Mutating a minibinder against the C-terminal domain of TnsD

How does a helical protein grip a surface where greasy side chains sit among lysines and arginines? It has to cover the nonpolar groups without stranding the charged ones away from water. That is the problem posed by this target, a Paenibacillus protein containing the C-terminal domain of the Tn7 transposition protein TnsD.

Target sequence: MFSYGRIKDFGHYWKSLADDLLQKGGTIRSIAKTLAVDSKTVMLYAKKKQAQPKQKVDEERDLRRNRLLQNMIFSNYTSFRKANGKDYSWLYRHDREWLQTNLPSMPNKVQSRSRVNWNQRDVEMADELNQVILRLRSEKGKPQRITLSKIGRLTGKLAIFERHLDKLPLCQGLLKINLETEEKHQMRKIDWALSKISQQGKRPMKWRVLRETGIRILKTENVEKYVVAKLDECFHVFQDKISA

Starting minibinder, 94 residues: MSEETLEKFDEALMKLYNAMEEVLDEPPGSNEELIAYIEDEADKAFEAIKNALLDALDKGEISKEEFEERRAKFRKRIKEVLEEFKEALYALSQ

Modelled complex:
Amino acid sequence: MFSYGRIKDFGHYWKSLADDLLQKGGTIRSIAKTLAVDSKTVMLYAKKKQAQPKQKVDEERDLRRNRLLQNMIFSNYTSFRKANGKDYSWLYRHDREWLQTNLPSMPNKVQSRSRVNWNQRDVEMADELNQVILRLRSEKGKPQRITLSKIGRLTGKLAIFERHLDKLPLCQGLLKINLETEEKHQMRKIDWALSKISQQGKRPMKWRVLRETGIRILKTENVEKYVVAKLDECFHVFQDKISA
Amino acid sequence: MSEETLEKFDEALMKLYNAMEEVLDEPPGSNEELIAYIEDEADKAFEAIKNALLDALDKGEISKEEFEERRAKFRKRIKEVLEEFKEALYALSQ
């Protein structure tokens, strides 16, 4: 579903992750590598953030307001009713205007219990997603293509990824980086096959790579160039070994 | 393109590659005889691939432009792997 050729915009996930990495003191180069963008892109983004000091004051205010509301909503409604039910009932009957003014949305916070906290769900699912991806990349044997279907099956959350990915910016970014086109998958299979051929002590040759990988059609000219470059690299290592 | 057509490509290519591997593991004759054998296997592999592409074209699975593009790419691949085979075979003779 990323399929209109690219993600239309740097969405909430990219901006949120970039902000977090900048706050943690990462270098421009390291952040660009992590986000898979050019270093100038990160530099221009960082300069844009620094040129708007009013937004820093607004951001701290919003952070403090949201933190207060979360603590009041989650903790105070349930605990407040249990510990102060008589006081709540008395104030509701005799001083309702104060309750409405000082306890915003408290009577309606049953709604928040039924709503999904997508920010926290995104973090938890991103941790699970990252672990699944690492496991897939570390598997021995011929690399399996990293697809949304496979990740969905392994996590049990395919429907959520298909229907609610716009609410999961960290997951969206991880998927953008790690989901494999056929081109990327072929390159990873070529790497695996060359490693296997080297371990067998055999001369690296294109047909041995194609035989081991089962690649019928090299998908793009980039993969063609990739296999030639990797064969040259591996051949030099092979020659060094037989010359020793 | 149908899975049946792709399987025909795989069968043709794997047959050629297996023949190359068998010769290089234990060459059972002169280099000239072995090259002639593998050249014949390469010709057979290309003909099987061409026939699978023609069948796909007749069924409407691919366009004429796609047929010509894929035919050229398979011909190039087979030539390239045949040259790699010859180089490896001569290296074993030294």
């Amino acid at each position: 579903m990323f399929s209109y050729g690219r993600i239309k915009d740097f969405g909430h996930y990219w901006k949120s992750l970039a902000d977090d990495l900048l706050q943690k003191g990462g270098t421009i180069r390291s952040i660009a590598k992590t986000l898979a963008v050019d270093s100038k892109t990160v530099m221009l983004y960082a300069k844009k953030k620094q040129a708007q000091p009013k937004q820093k004051v607004d951001e701290e205010r919003d952070l403090r307001r949201n933190r207060l509301l979360q603590n009041m909503i989650f903790s105070n409604y349930t605990s407040f009713r249990k510990a102060n039910g008589k006081d709540y009932s008395w104030l509701y009957r005799h001083d309702r205007e104060w309750l409405q003014t000082n306890l915003p949305s408290m009577p309606n916070k049953v709604q928040s219990r039924s709503r999904v906290n997508w920010n926290q769900r995104d973090v938890e699912m991103a941790d699970e997603l990252n672990q699944v991806i690492l496991r897939l990349r570390s598997e021995k044997g011929k690399p399996q293509r990293i697809t949304l279907s496979k990740i969905g099956r392994l996590t049990g959350k395919l429907a959520i990824f298909e229907r609610h990915l716009d609410k999961l910016p960290l997951c969206q970014g991880l998927l953008k980086i790690n989901l494999e086109t056929e081109e990327k998958h072929q390159m990873r299979k070529i790497d695996w096959a060359l490693s296997k051929i080297s371990q067998q002590g055999k001369r690296p040759m294109k047909w041995r790579v194609l035989r081991e990988t089962g690649i019928r059609i090299l998908k793009t000219e980039n993969v063609e160039k990739y296999v030639v470059a990797k064969l040259d690299e591996c051949f030099h290592v092979f020659q060094d070994k037989i010359s020793a | 393109m149908s899975e049946e057509t792709l399987e025909k490509f795989d069968e043709a290519l794997m047959k050629l590659y297996n023949a190359m591997e068998e010769v290089l593991d234990e060459p059972p004759g002169s280099n000239e005889e072995l090259i002639a054998y593998i050249e014949d296997e390469a010709d057979k592999a290309f003909e099987a691939i061409k026939n699978a592409l023609l069948d796909a074209l007749d069924k409407g699975e691919i366009s004429k432009e796609e047929f010509e593009e894929r035919r050229a790419k398979f011909r190039k691949r087979i030539k390239e792997v045949l040259e790699e085979f010859k180089e490896a075979l001569y290296a074993l003779s030294q």

Helices 1 and 3 of the binder face a site that includes the target's nonpolar M205, W207, L210 and I217 and its basic K202, K206, R208, R211 and R216. Every structure and every effect on binding here is computed rather than measured. Each design makes one binder mutation in the incumbent, the best design so far.

Design 1. R70→Y replaces a helix 3 arginine that only grazes the target's I217. The variant should, by prediction, bind more tightly than the starting design, and it becomes the incumbent. Y70 rests against I217, probably offering that nonpolar side chain a better partner than a charged arginine does. Elsewhere, binder R77 now lies near the like-charged target K206.

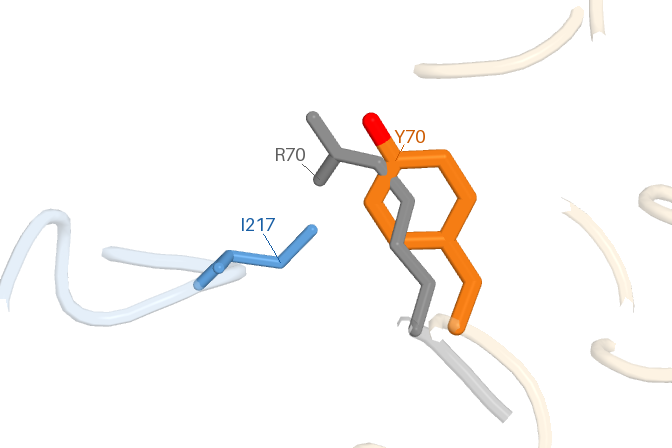
R70→Y beside target I217, with the old side chain gray, the new one orange and the target's residues blue. Only one of the repeated predictions is pictured each time, with dashes for its possible hydrogen bonds; some don't hold up in repeat predictions, and the text doesn't count them.

Design 2. E84→R reverses a charge on helix 3, where the glutamate lies against target M205, K206 and W207 and hydrogen-bonds to the backbone of the last two. Predicted affinity after this mutation is sharply reduced, and E84 stays. No reliable bound arrangement emerges. A carboxylate can accept hydrogen bonds from backbone amides while arginine cannot, which likely costs the binder an anchor.

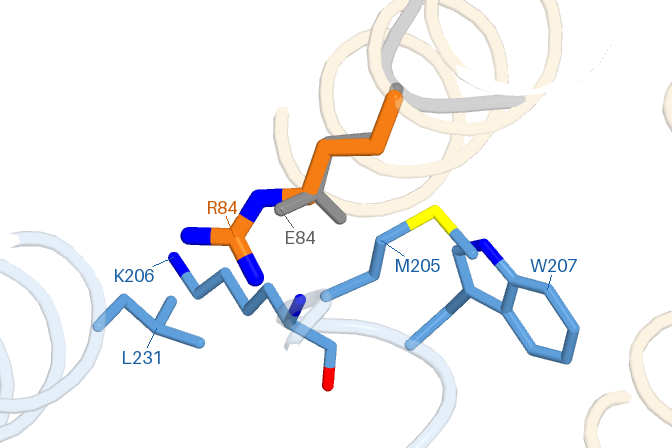
E84→R overlaid on the incumbent's pose, with target M205, K206, W207 and L231.

Design 3. E21→F, on helix 1, replaces a glutamate that forms salt bridges with target K202 and R208 and contacts W207 and R211. As a result, computed affinity falls steeply, and the incumbent stands. The variant cannot be placed on the target with confidence. Presumably a phenyl ring cannot make up for the lost charge pairing.

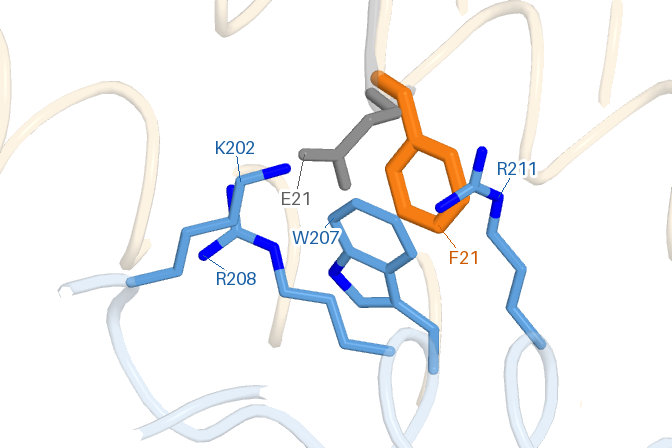
E21→F overlaid on the incumbent's pose, with target K202, W207, R208 and R211.

Design 4. R77→V shortens a helix 3 residue that leans on target L210, hydrogen-bonds to the backbone of R216 and sits near K206. This variant is predicted to be a far better binder and becomes the incumbent. V77 itself only brushes L210 and R216, but other contacts shift: binder F9 and L13 settle against R216 and K73 against I217, while D10 stops packing against R216 and Y70 against I217. Removing a bulky cation probably eases repulsion and lets the helices seat better.

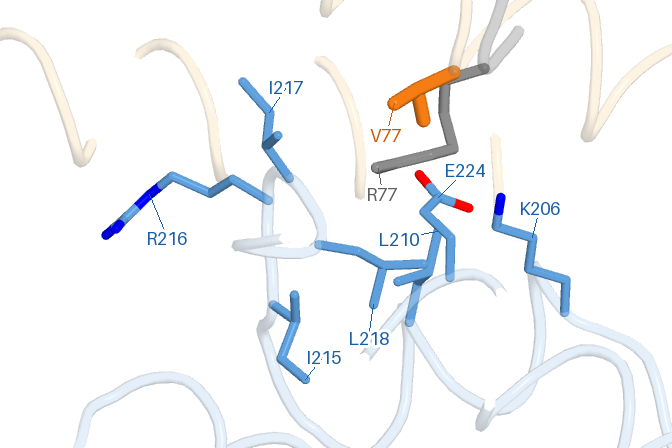
R77→V among target residues including K206, L210, R216 and I217.

Design 5. V81→M lengthens a helix 3 side chain that touches target W207. Put simply, the modelled binder sticks about as well as before, so valine stays for now. M81 still meets W207, although binder L13 loses its contact with R216, and L24 its contact with M205. Flexible methionine seems able to fit without adding any net benefit.

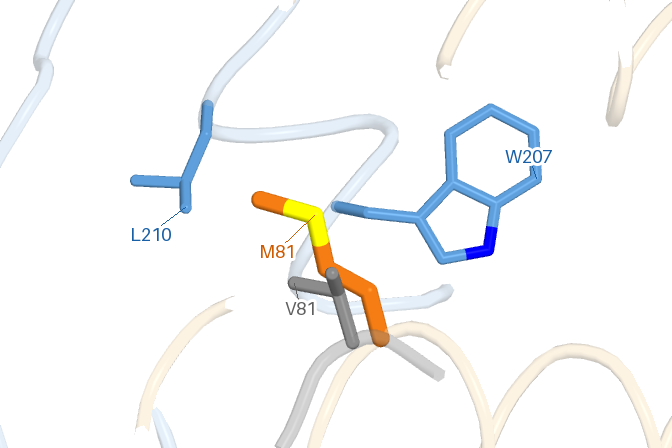
V81→M beside target W207 and L210.

Design 6. D10→S removes a helix 1 carboxylate that, in the incumbent, forms a salt bridge with target R216. The binder ends up with much weaker predicted binding, and D10 is kept. There is no dependable model of the new contacts, but serine is short and neutral, so the missing charge pair is the likely cause.

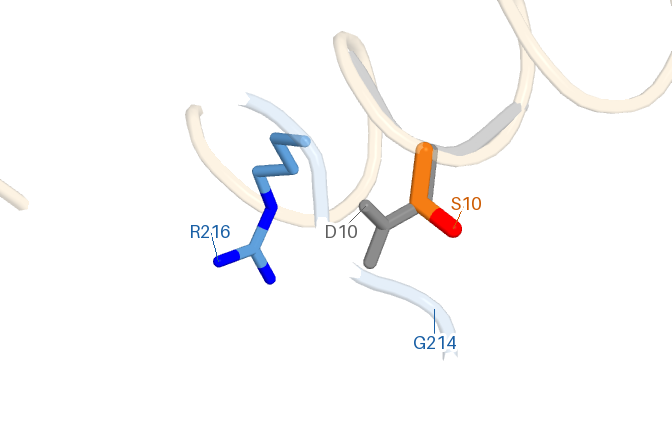
D10→S overlaid on the incumbent's pose, with target G214 and R216.

Design 7. E80→K changes a helix 3 glutamate that pairs with target K206 but also lies near the acidic E224. The variant is expected to bind far less tightly than the incumbent and is set aside. K80 puts a positive charge beside K206 and gains no bridge to E224, suggesting that K206 is the neighbour that matters more.

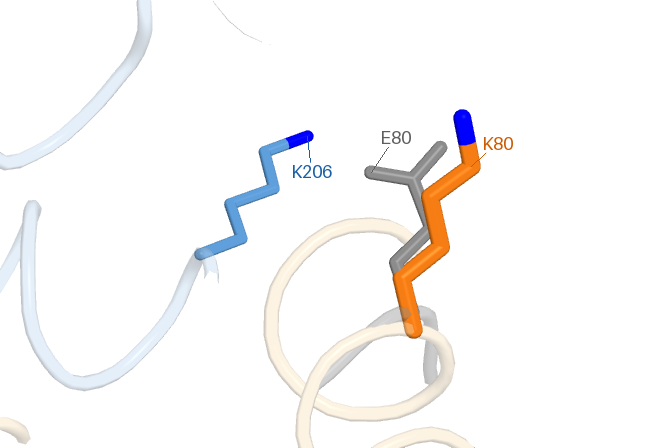
E80→K beside target K206.

Design 8. R71→K exchanges one base for another at a helix 3 position with no consistent target contact. Predicted affinity is essentially unchanged, and R71 remains. The lysine makes no lasting contact either, so the target probably sees little difference.

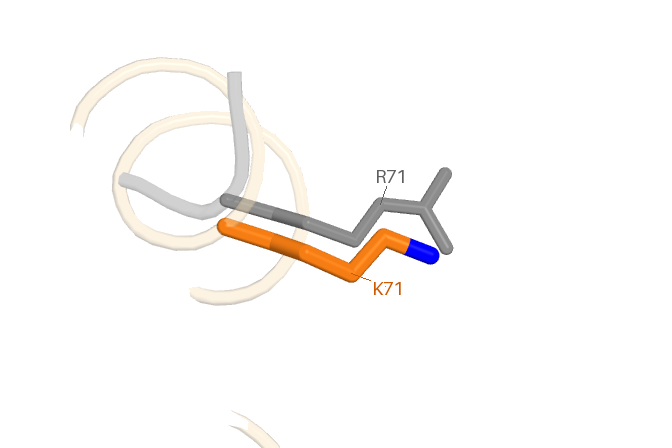
R71→K, with no target residue near enough to draw.

Design 9. V81→A trims the helix 3 valine that meets target W207. As a result, computed affinity increases, and this design becomes the incumbent. A81 keeps the W207 contact, while binder L24 comes away from M205. The contacts alone do not explain the gain. Alanine may leave the tryptophan more room, and it generally suits a helix better than valine does.

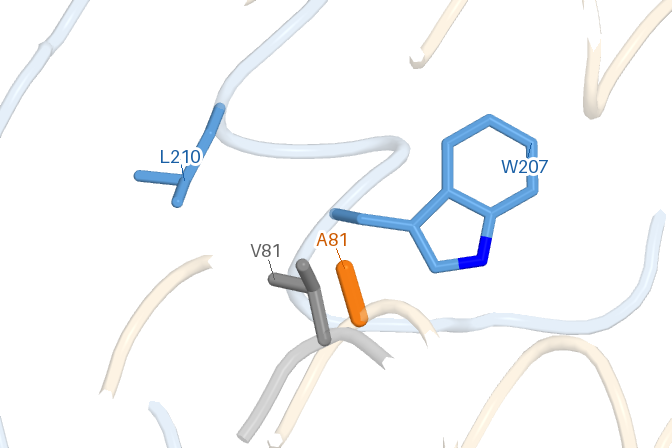
V81→A beside target W207 and L210.

Design 10. K76→M replaces a helix 3 lysine that forms a salt bridge with target E224. The variant is modelled as about as good a binder as the incumbent, which keeps its place. M76 has no persistent contact with the target. The bridge may be worth little because water competes well for both charges.

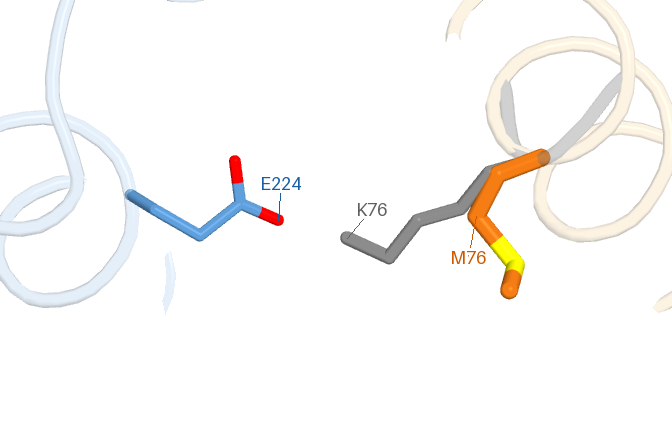
K76→M beside target E224.

Design 11. E21→Y puts a phenol in place of the helix 1 glutamate that bridges target K202 and R208 and lies against W207, R208 and R211. In short, the binder is predicted to stick far less tightly, and E21 stays. As with phenylalanine, no convincing complex results. A hydroxyl on the ring is apparently no substitute for a negative charge.

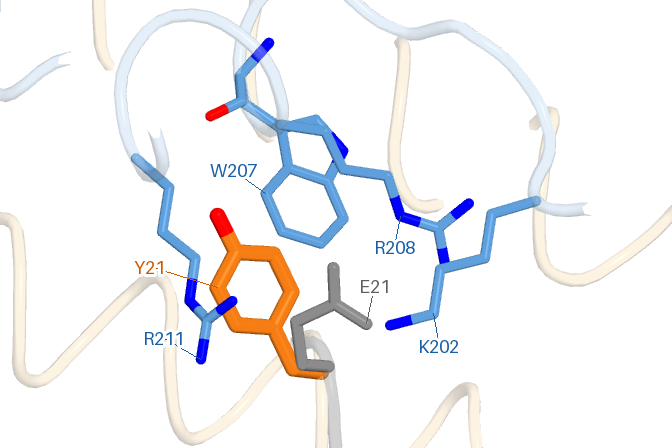
E21→Y overlaid on the incumbent's pose, with target K202, W207, R208 and R211.

Design 12. E21→L swaps that same salt-bridging glutamate for a nonpolar residue of similar size. The binder ends up binding worse in the prediction, and the mutation is dropped. L21 still touches target W207 and R211, but the bridges to K202 and R208 are gone. The loss is milder than with either ring, which suggests that both size and charge count here.

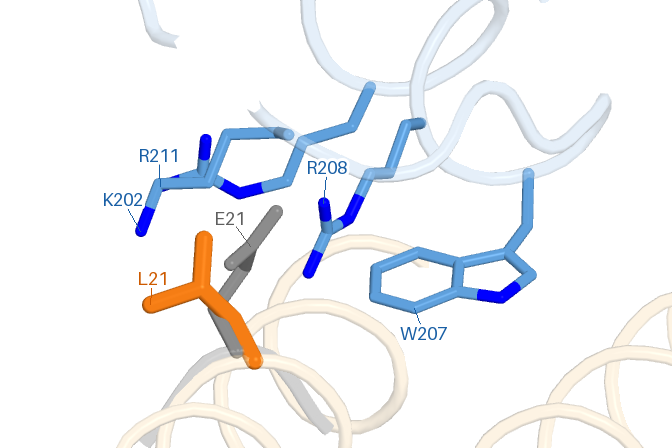
E21→L among target K202, W207, R208 and R211.

Design 13. A81→L enlarges the helix 3 alanine that sits against target W207. The modelled variant should bind much less tightly than the incumbent, so A81 is retained. L81 still contacts W207, but binder E21 no longer packs against target R211. Since methionine is tolerated here, size alone is an unlikely explanation. Branched leucine may be less able to bend aside, and so may push the partners out of alignment.

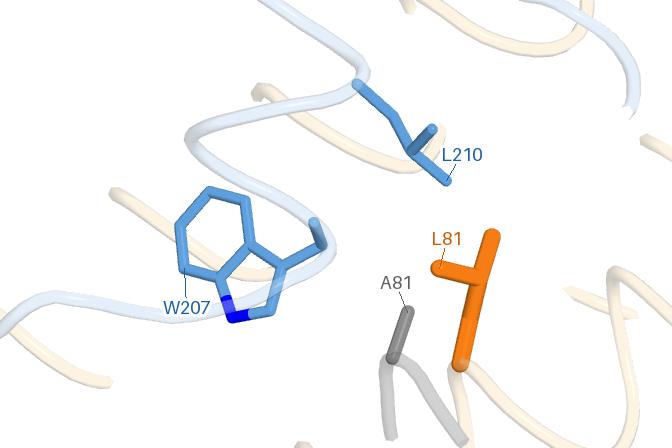
A81→L beside target W207 and L210.

Design 14. Y17→K replaces a helix 1 tyrosine that lies across target W207, L210 and R211. Expected affinity after the mutation is greatly reduced, and Y17 stays. The binder's position on the target becomes uncertain. Lysine probably suffers on two counts, lacking the ring's broad surface and bringing positive charge toward R211.

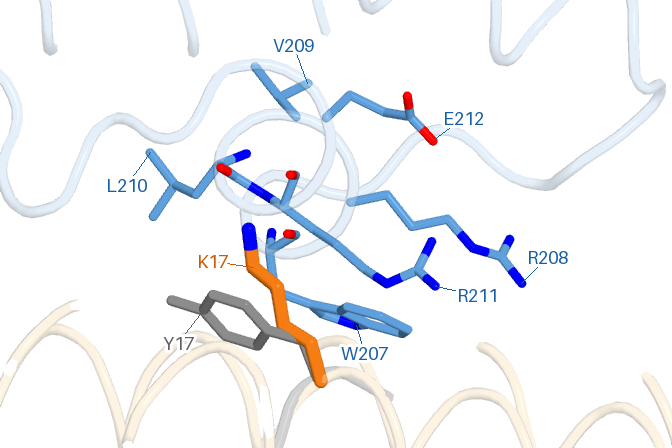
Y17→K overlaid on the incumbent's pose, with target residues including W207, L210 and R211.

Design 15. F9→D puts an acid in place of the helix 1 phenylalanine that rests on target R216. Computed affinity roughly holds, and the incumbent is unchanged. D9 only skims R216, but the neighbouring binder D10 now packs against that arginine, perhaps compensating for the ring.

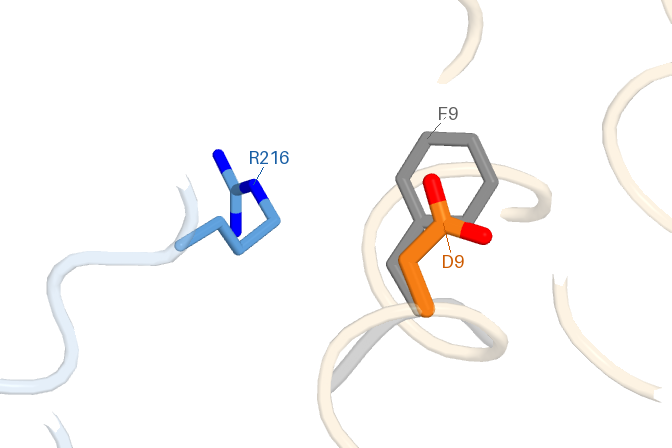
F9→D beside target R216.

Design 16. L24→R replaces a helix 1 leucine in contact with target W207. The variant is predicted to be a far worse binder, so L24 is kept. R24 gives up the tryptophan contact and sits near target R208. Lost nonpolar contact and added repulsion likely outweigh the packing that binder D10 gains on R216.

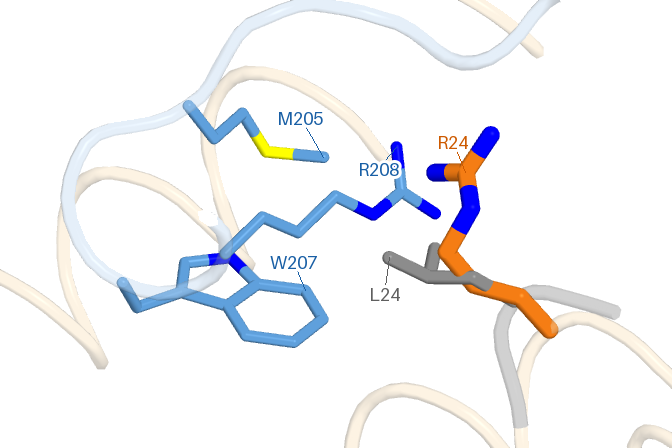
L24→R beside target M205, W207 and R208.

Design 17. F85→W enlarges a helix 3 ring that lies at the fringe of target M205 and W207. Put simply, the binder is expected to stick much as before, and F85 remains. W85 makes the same glancing contacts, so its extra surface seems to go unused.

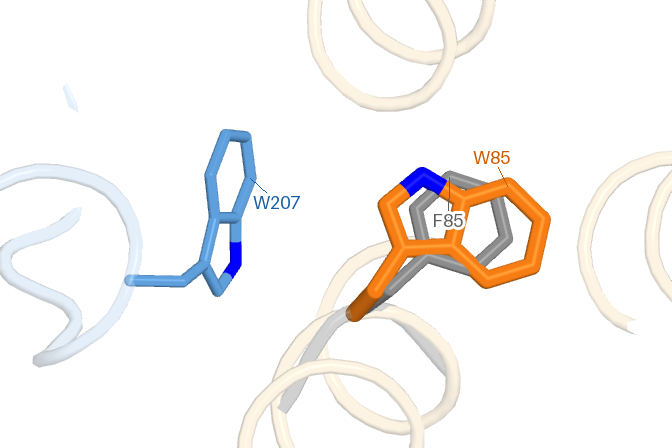
F85→W beside target W207.

The best design overall is design 9, which carries R70→Y, R77→V and V81→A. It is predicted to bind far better than the starting design, and its interface is modelled with confidence.

Final sequence: MSEETLEKFDEALMKLYNAMEEVLDEPPGSNEELIAYIEDEADKAFEAIKNALLDALDKGEISKEEFEEYRAKFRKVIKEALEEFKEALYALSQ

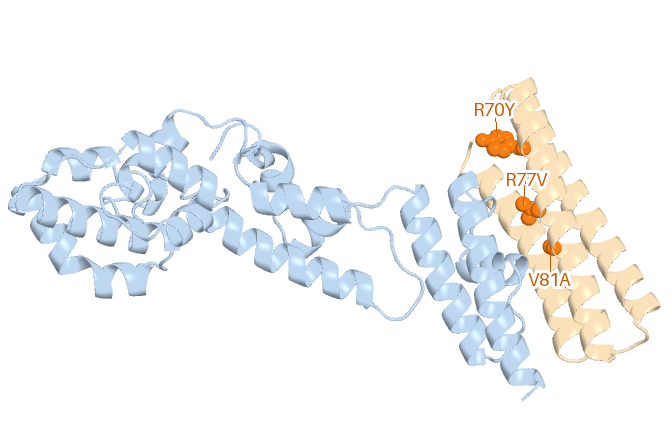
The final complex, with the target pale blue, the binder pale orange and the side chains that differ from the start as orange spheres.

Against this target, the predictions favour a binder that combines well-placed acids with a nonpolar cover for W207. The important acids are binder D10 facing target R216, E21 facing K202 and R208, E80 facing K206, and E84 on the backbone of K206 and W207. The cover includes an aromatic ring at binder position 17 and a leucine at 24. At 81, alanine does best, valine and methionine are intermediate, and leucine fares badly. At 77, a small neutral valine is strongly preferred to arginine. Tyrosine is favoured over arginine at 70, though that comparison is made with R77 present, and its I217 contact is absent from the final design.

The predictions disfavour removing any of those four acids and placing positive charge at 17, 24, 77, 80 or 84, all close to the target's own bases. Positions 9, 71, 76 and 85 tolerate the mutations tried, even where a salt bridge disappears, so a contact seen in a model does not always contribute much to predicted affinity.